The starting design is a 125-residue nanobody that sits with its CDR2, its CDR3 and a short stretch of framework against strands and loops of the target, a peptidoglycan-binding LysM protein from Cellvibrio sp. PSBB006. All structures and outcomes described here are predictions from a structural model, plausible but not checked by experiment.

Target sequence: MIQFSIKPRLCVLAAKEEVCRDELEVTWAAEEARSLCLYQSGESMPLRCWENQTQGAYQFNITASTSVDFHLREEEGTQALGSEVFEVVYDQKKFRKQRRNPWSFF

Starting nanobody: QVQLVESGGGSVQAGGSLRLSCAASGNISNIGWMGWFRQGPGKEREGVASIRRRKGTTYYTDSVKGRFTISQDNAKNTIYLQMNSLKPEDTAMYFCAGTPPARPFTQDASQWPYWGRGTQVTVSS

Numbering runs sequentially along each chain and follows no antibody scheme. In CDR3, F105 rests against target M45, P46 and C49 and makes a backbone-to-backbone hydrogen bond with C49. Binder T106 hydrogen-bonds to the backbone of target L47. Binder Q107 lies along target M45, P46 and L47, hydrogen-bonding to the backbone of the first two and pairing its own backbone with the third.

In CDR2, R52 forms salt bridges with target E51 and E75, and Y59 covers target M45 and P46. Framework residues D62 and K65 both hydrogen-bond to target S44, with D62 also close to the like charge of target E43. This design is the current lead until a variant improves on it, and each variant is built on the current lead.

The first variant, Y59->W/P104->I/F105->Y/D108->N, is expected to reduce affinity sharply. It alters both binder rings that lie on target M45 and P46, along with two peripheral residues: P104, which grazes target R48, C49 and W50, and D108, which just reaches target Y58. The model cannot place the variant reliably, so there are no new contacts to interpret, and no single change can be blamed.

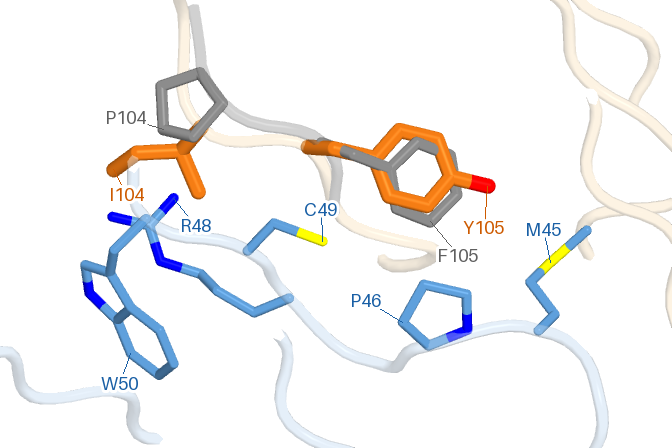
F105->Y and P104->I laid onto the earlier design's pose near target M45, P46 and R48 to W50, with old side chains in gray, new ones in orange and target residues in blue. These views use one predicted model apiece and draw its polar contacts as dashes; the text follows the consensus of the predictions, so the two can differ.

With R52->N/Y59->I/P104->I/F105->M, predicted affinity also decreases greatly. Neutral asparagine cannot keep the salt bridges of R52 to target E51 and E75, and both rings over target M45 and P46 give way to nonaromatic side chains. Either loss could explain why no dependable binding mode emerges.

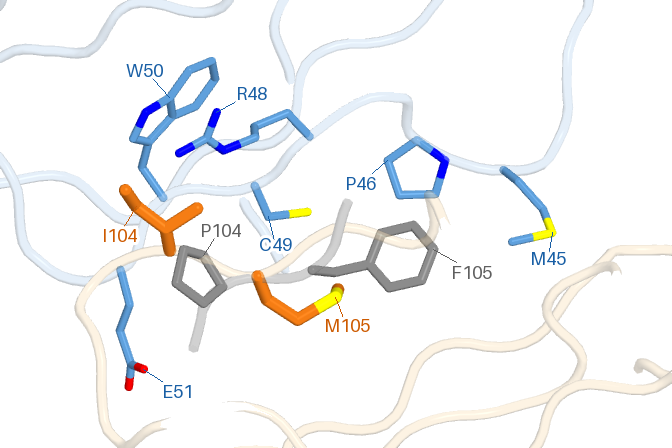
F105->M and P104->I beside target M45, P46 and R48 to E51.

K55->E/P104->V/F105->L/Q107->F brings a large decrease in predicted affinity. Binder K55 has no steady partner in the current lead, whereas F105 and Q107 both hold the target segment from M45 to C49. Phenylalanine at 107 has no polar group to offer that backbone, and leucine at 105 lacks a flat face. These are plausible causes, but the placement is uncertain and the four effects cannot be separated.

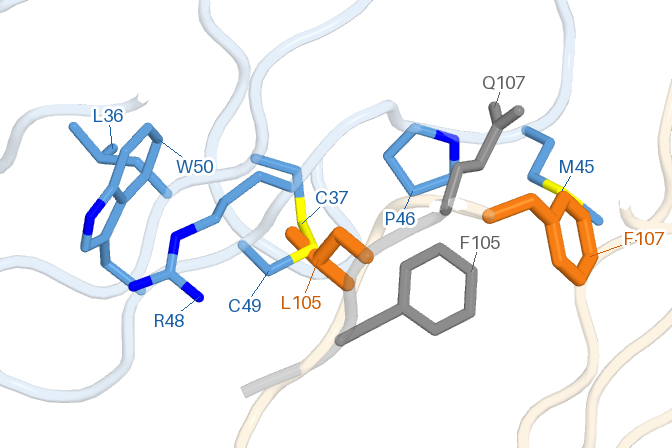
F105->L and Q107->F laid onto the earlier design's pose, among target residues including C37, M45, P46 and C49.

The single change Y59->G is expected to reduce affinity severely. Glycine removes the whole side chain that covers target M45 and P46 and makes the binder's backbone more flexible. The model no longer settles on a complex, which suggests that this tyrosine helps to seat the nanobody.

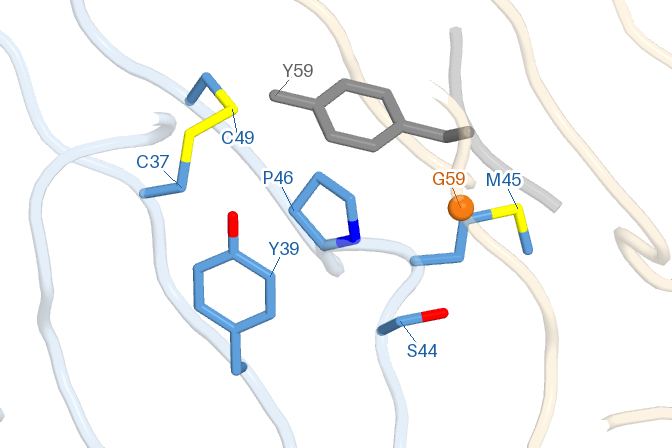
Y59->G facing target C37, Y39, S44, M45, P46 and C49.

For T57->K/Y59->L/T106->F/Q107->V, predicted affinity decreases steeply. Binder T57 only brushes target E76, and any attraction a lysine might add there does not rescue the variant. The other changes remove the ring at 59 and both polar side chains facing the backbone of target M45 to L47. Without a trustworthy structure, their shares of the loss are unknown.

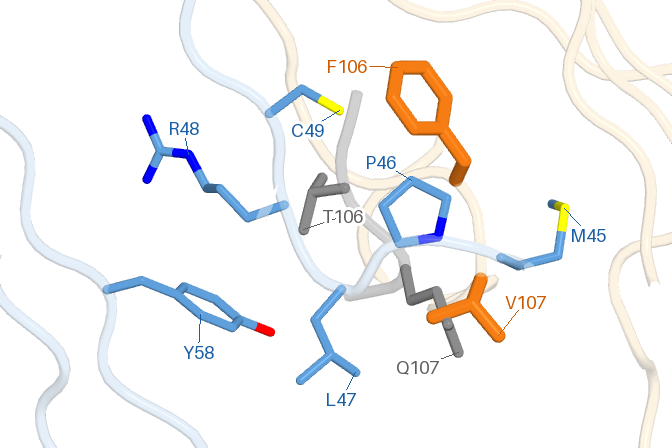
Q107->V and T106->F alongside target M45 to C49 and Y58.

Q107->M alone is expected to reduce affinity greatly. Methionine has about the reach of glutamine and could in principle lie along target M45, P46 and L47, but its side chain cannot donate hydrogen bonds to backbone carbonyls. The loss of a well-defined pose suggests that this spot needs a donor as well as a chain of suitable length.

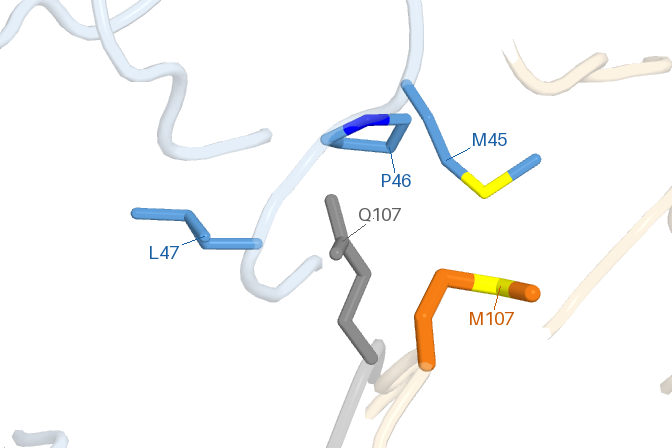
Q107->M next to target M45, P46 and L47.

With Y59->L on its own, predicted affinity decreases by a wide margin. Leucine keeps the position hydrophobic, yet the model is again unsure where the binder sits. A branched aliphatic group is probably a poor substitute for a ring over target M45 and P46, since methionine and proline both associate well with aromatic faces.

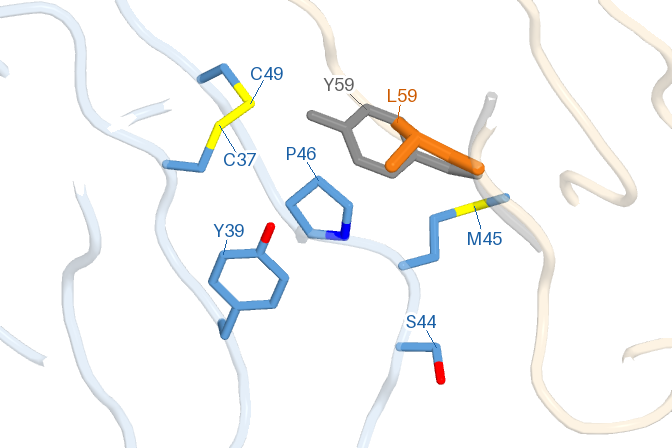
Y59->L opposite target M45 and P46, with C37, Y39, S44 and C49 also drawn.

D108->S is expected to reduce affinity, though less drastically than the preceding changes. The aspartate makes only glancing contact with target Y58, so the contacts do not explain why the placement becomes unreliable. It may help to shape CDR3 or contribute through its charge.

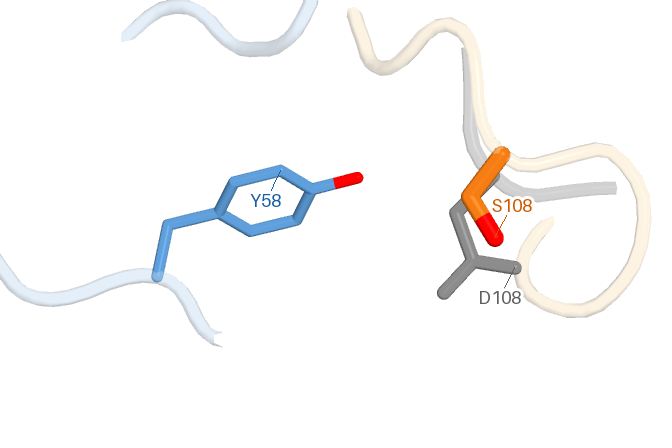
D108->S near target Y58.

Predicted affinity decreases strongly with T106->W. A small residue that hydrogen-bonds to the backbone of target L47 becomes the largest one available, and no convincing complex results. One reading is that an indole cannot be accommodated while its binder neighbours, F105 and Q107, keep their backbone bonds to the target.

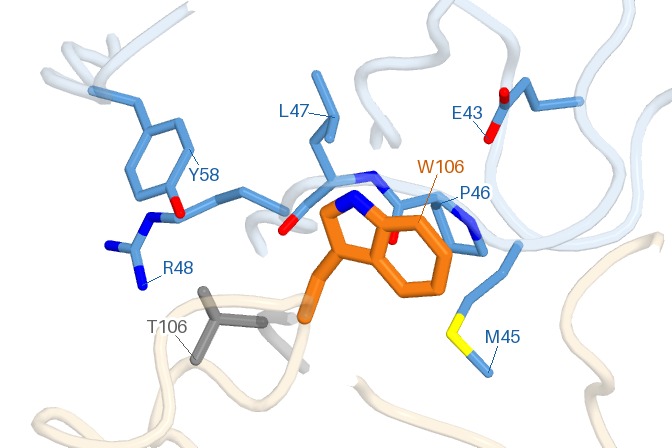
T106->W laid onto the earlier design's pose, with target E43, M45 to R48 and Y58.

The combination P104->K/F105->Y/Q107->T/D108->Y is expected to reduce affinity heavily. Threonine is probably too short to reproduce the bonds from Q107 to the backbone of target M45 and P46, and lysine at 104 could bring positive charge near target R48. Both ideas are tentative, because four CDR3 residues change at once and the resulting geometry is unresolved.

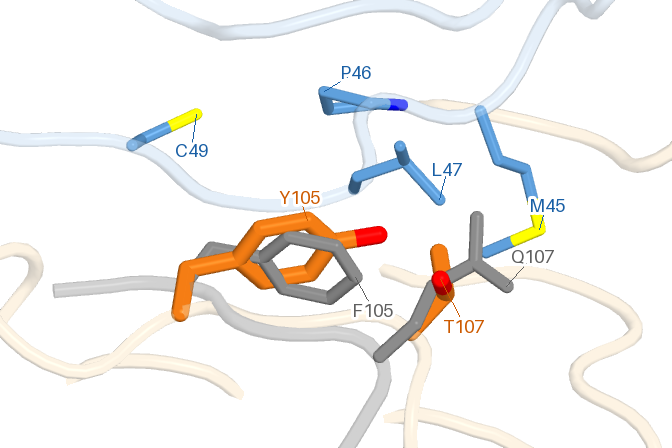
F105->Y and Q107->T beside target M45, P46, L47 and C49.

F105->W causes a large decrease in predicted affinity. The phenyl ring fits against target M45, P46 and C49 just where the two backbones pair, and with tryptophan the model finds no clear fit. Being aromatic is apparently not enough here, and the double ring may be too big.

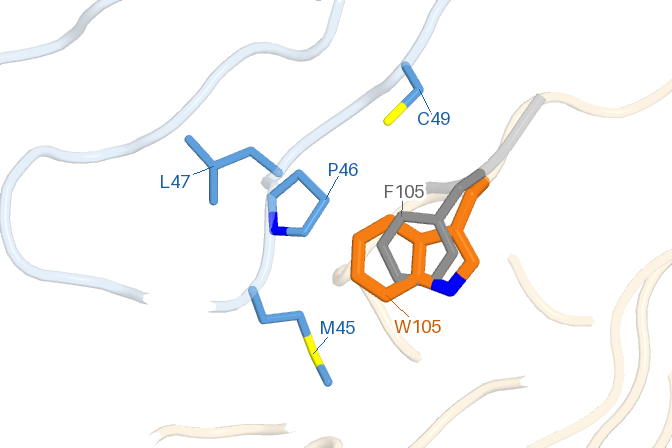
F105->W with target M45, P46, L47 and C49.

Y59->Q is likewise expected to reduce affinity greatly. Glutamine can form hydrogen bonds but offers target M45 and P46 no broad nonpolar face, and the binder's position becomes doubtful. Together with the glycine and leucine results, this points to the ring as the useful feature at 59.

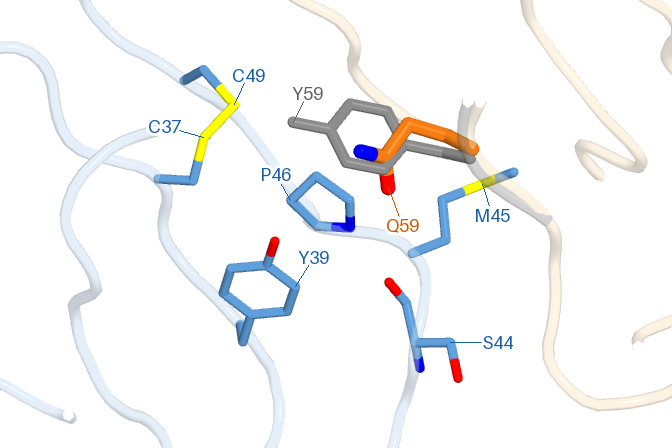
Y59->Q laid onto the earlier design's pose, near target C37, Y39, S44 to P46 and C49.

With Q107->R, predicted affinity increases greatly. Arginine keeps the hydrogen bonds to the backbone of target M45 and P46, the contact with M45 and L47, and the backbone pairing with L47. It also adds a salt bridge to target E43. The likely advantage is that one long side chain does the donor's job of glutamine while also answering an acidic residue in the target loop. This variant becomes the current lead.

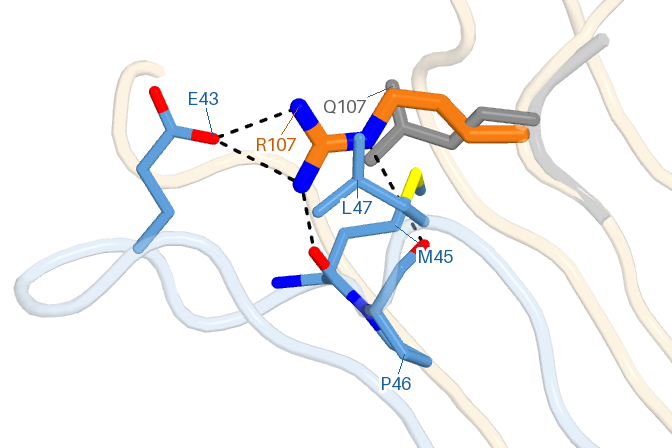
Q107->R with target E43, M45, P46 and L47.

Made on that lead, P104->D/F105->Y/R107->M/D108->N is expected to reduce affinity sharply. Methionine can supply neither the salt bridge to target E43 nor the side-chain hydrogen bonds, and its earlier result makes it the main suspect. However, the variant also replaces P104, which now rests on target C49 and W50, and it yields no reliable structure, so the other three changes cannot be judged individually.

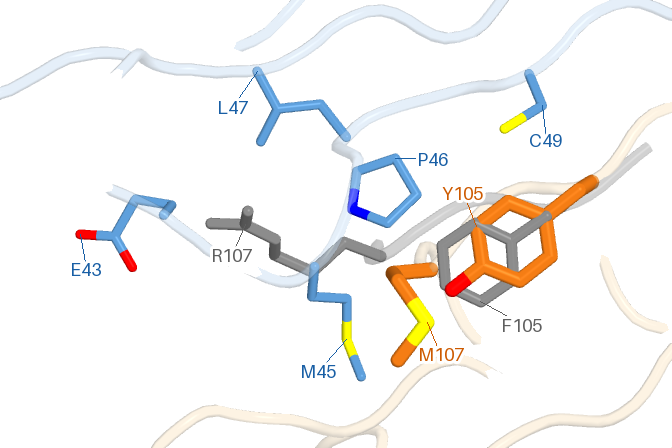
R107->M and F105->Y near target E43, M45 to L47 and C49.

T106->I is expected to enhance affinity. The threonine's hydrogen bond to the backbone of target L47 goes, and isoleucine instead nestles against target R48 and Y58. Nonpolar contact with the arginine's long stem and the tyrosine ring seems to be worth more than that bond. Unlike tryptophan, isoleucine provides it while keeping threonine's compact, beta-branched shape. I106 joins R107 in the current lead.

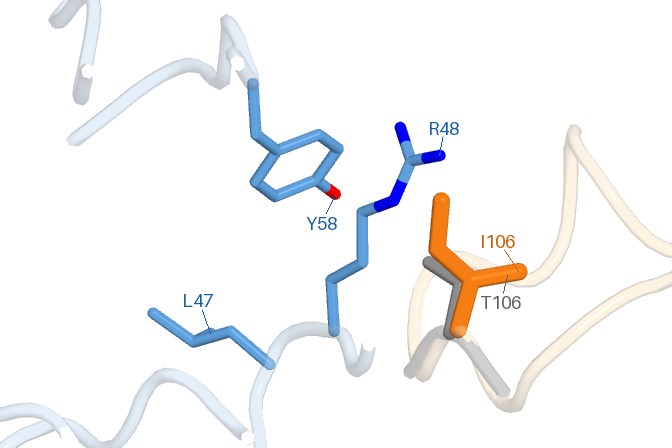
T106->I beside target L47, R48 and Y58.

Predicted affinity decreases steeply with R107->Y. In the current lead the arginine runs along target M45 and L47 and pairs its charge with target E43. Tyrosine is neutral and rigid, and the model cannot seat it with any certainty. Its hydroxyl can donate a hydrogen bond, but probably not from where the flexible glutamine or arginine would.

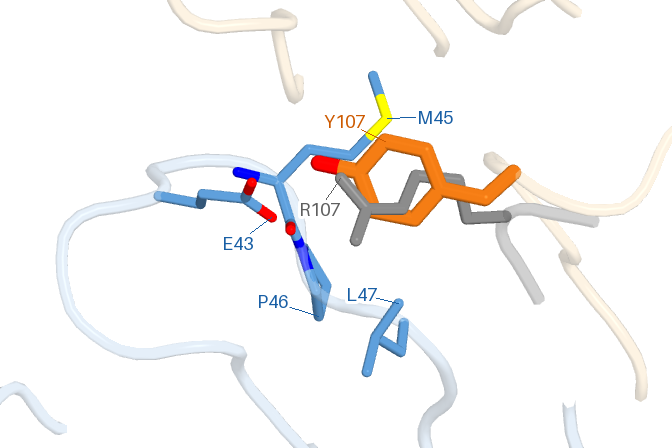
R107->Y laid onto the earlier design's pose, with target E43 and M45 to L47.

F105->I is expected to reduce affinity greatly. Here the model does give a pose, and CDR3 has slipped along the target. Residue 105 leaves target M45, P46 and C49 for R48 and Y58, binder P104 takes over the backbone bond to target C49, and binder I106 moves from target R48 to M45 and P46. Binder Y59 loses contact with target M45, as does P104 with target W50. The ring at 105 therefore appears to hold the loop in register.

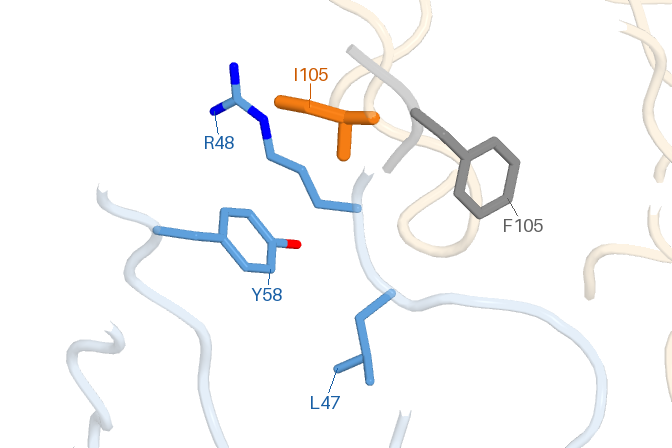
F105->I with the old binder laid onto the new pose, near target L47, R48 and Y58.

With Y59->W, predicted affinity decreases. Tryptophan keeps the contacts with target M45 and P46, extends to target C37 and C49, and hydrogen-bonds to target Y39, while binder P104 loses its contact with target W50. The larger ring may nudge CDR3 out of its best position, although the contacts do not fully explain the result. Touching more of the target at one position need not improve the whole interface, and Y59 stays.

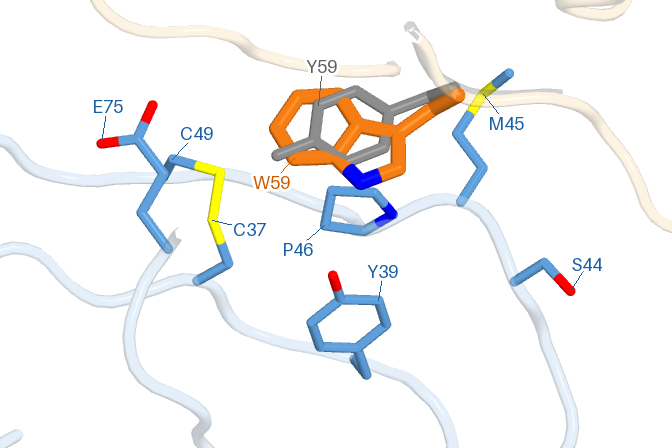
Y59->W among target residues including C37, Y39, M45, P46 and C49.

T99->L/P104->D/F105->Y/Q111->E is expected to enhance affinity. Where proline leaned on target W50, D104 touches both C49 and W50 and hydrogen-bonds to the backbone of target E51, despite lying near that residue's negative charge. Y105 gives up target M45 but keeps P46, C49 and the backbone pairing, and binder Y59 gains contact with target C49. Positions 99 and 111 have no steady target contact before or after.

The new bond at 104 is an appealing explanation, but no variant isolates it. D104 and Y105 also appeared together in the unfavorable variant carrying M107 and N108, which shows that a poor combination does not rule out each of its parts. All four changes are carried forward.

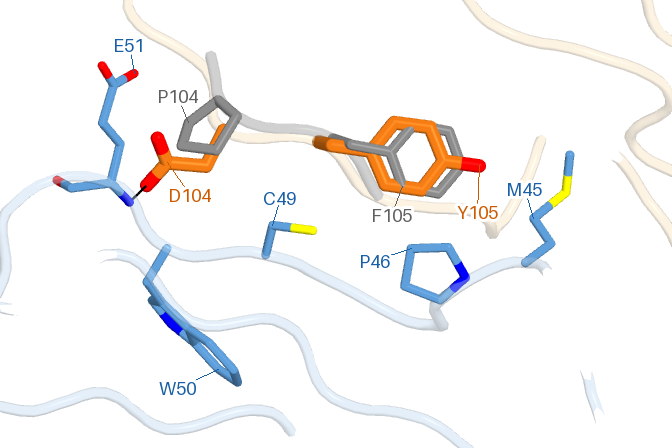
F105->Y and P104->D with target M45, P46 and C49 to E51.

The best design overall is thus T99->L/P104->D/F105->Y/T106->I/Q107->R/Q111->E, with a large increase in predicted affinity over the start and a confidently modelled interface. Binder R52 still bridges to target E51 and E75, K55 now also pairs with target E75, and D62 and K65 still hold target S44.

Final nanobody: QVQLVESGGGSVQAGGSLRLSCAASGNISNIGWMGWFRQGPGKEREGVASIRRRKGTTYYTDSVKGRFTISQDNAKNTIYLQMNSLKPEDTAMYFCAGLPPARDYIRDASEWPYWGRGTQVTVSS

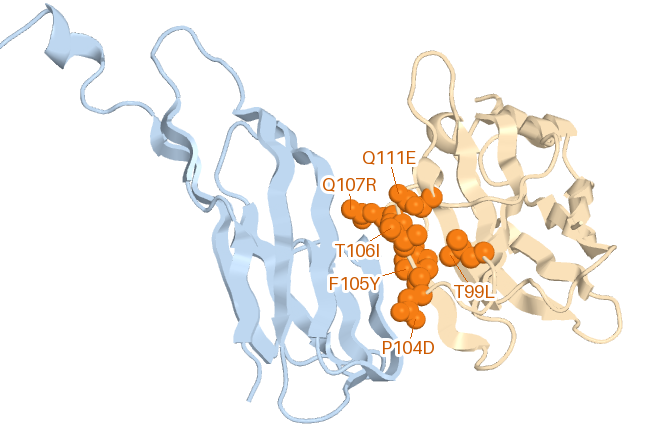
The whole final complex, with the target in pale blue, the binder in pale orange and side chains that differ from the start as orange spheres.

The predictions favor a binder whose CDR3 pairs its backbone with target L47 and C49, with positions 105 to 107 and 59 carrying the interface. At 107 they favor a long, flexible hydrogen-bond donor, best of all arginine, which also reaches target E43. At 106 they favor a compact hydrophobe, isoleucine, against target R48 and Y58. Position 105 is best served by a single aromatic ring, phenylalanine or tyrosine, over target P46 and C49, and position 59 by tyrosine over target M45 and P46. Aspartate at 104 and basic CDR2 residues facing target E51 and E75 suit the modelled interface, though their separate contributions are untested.

The changes to avoid, on these predictions, are removing the ring at 59 or 105, placing tryptophan at 59, 105 or 106, and putting a hydrophobic or aromatic side chain at 107. Binder D108 is also worth keeping, despite how little of the target it touches.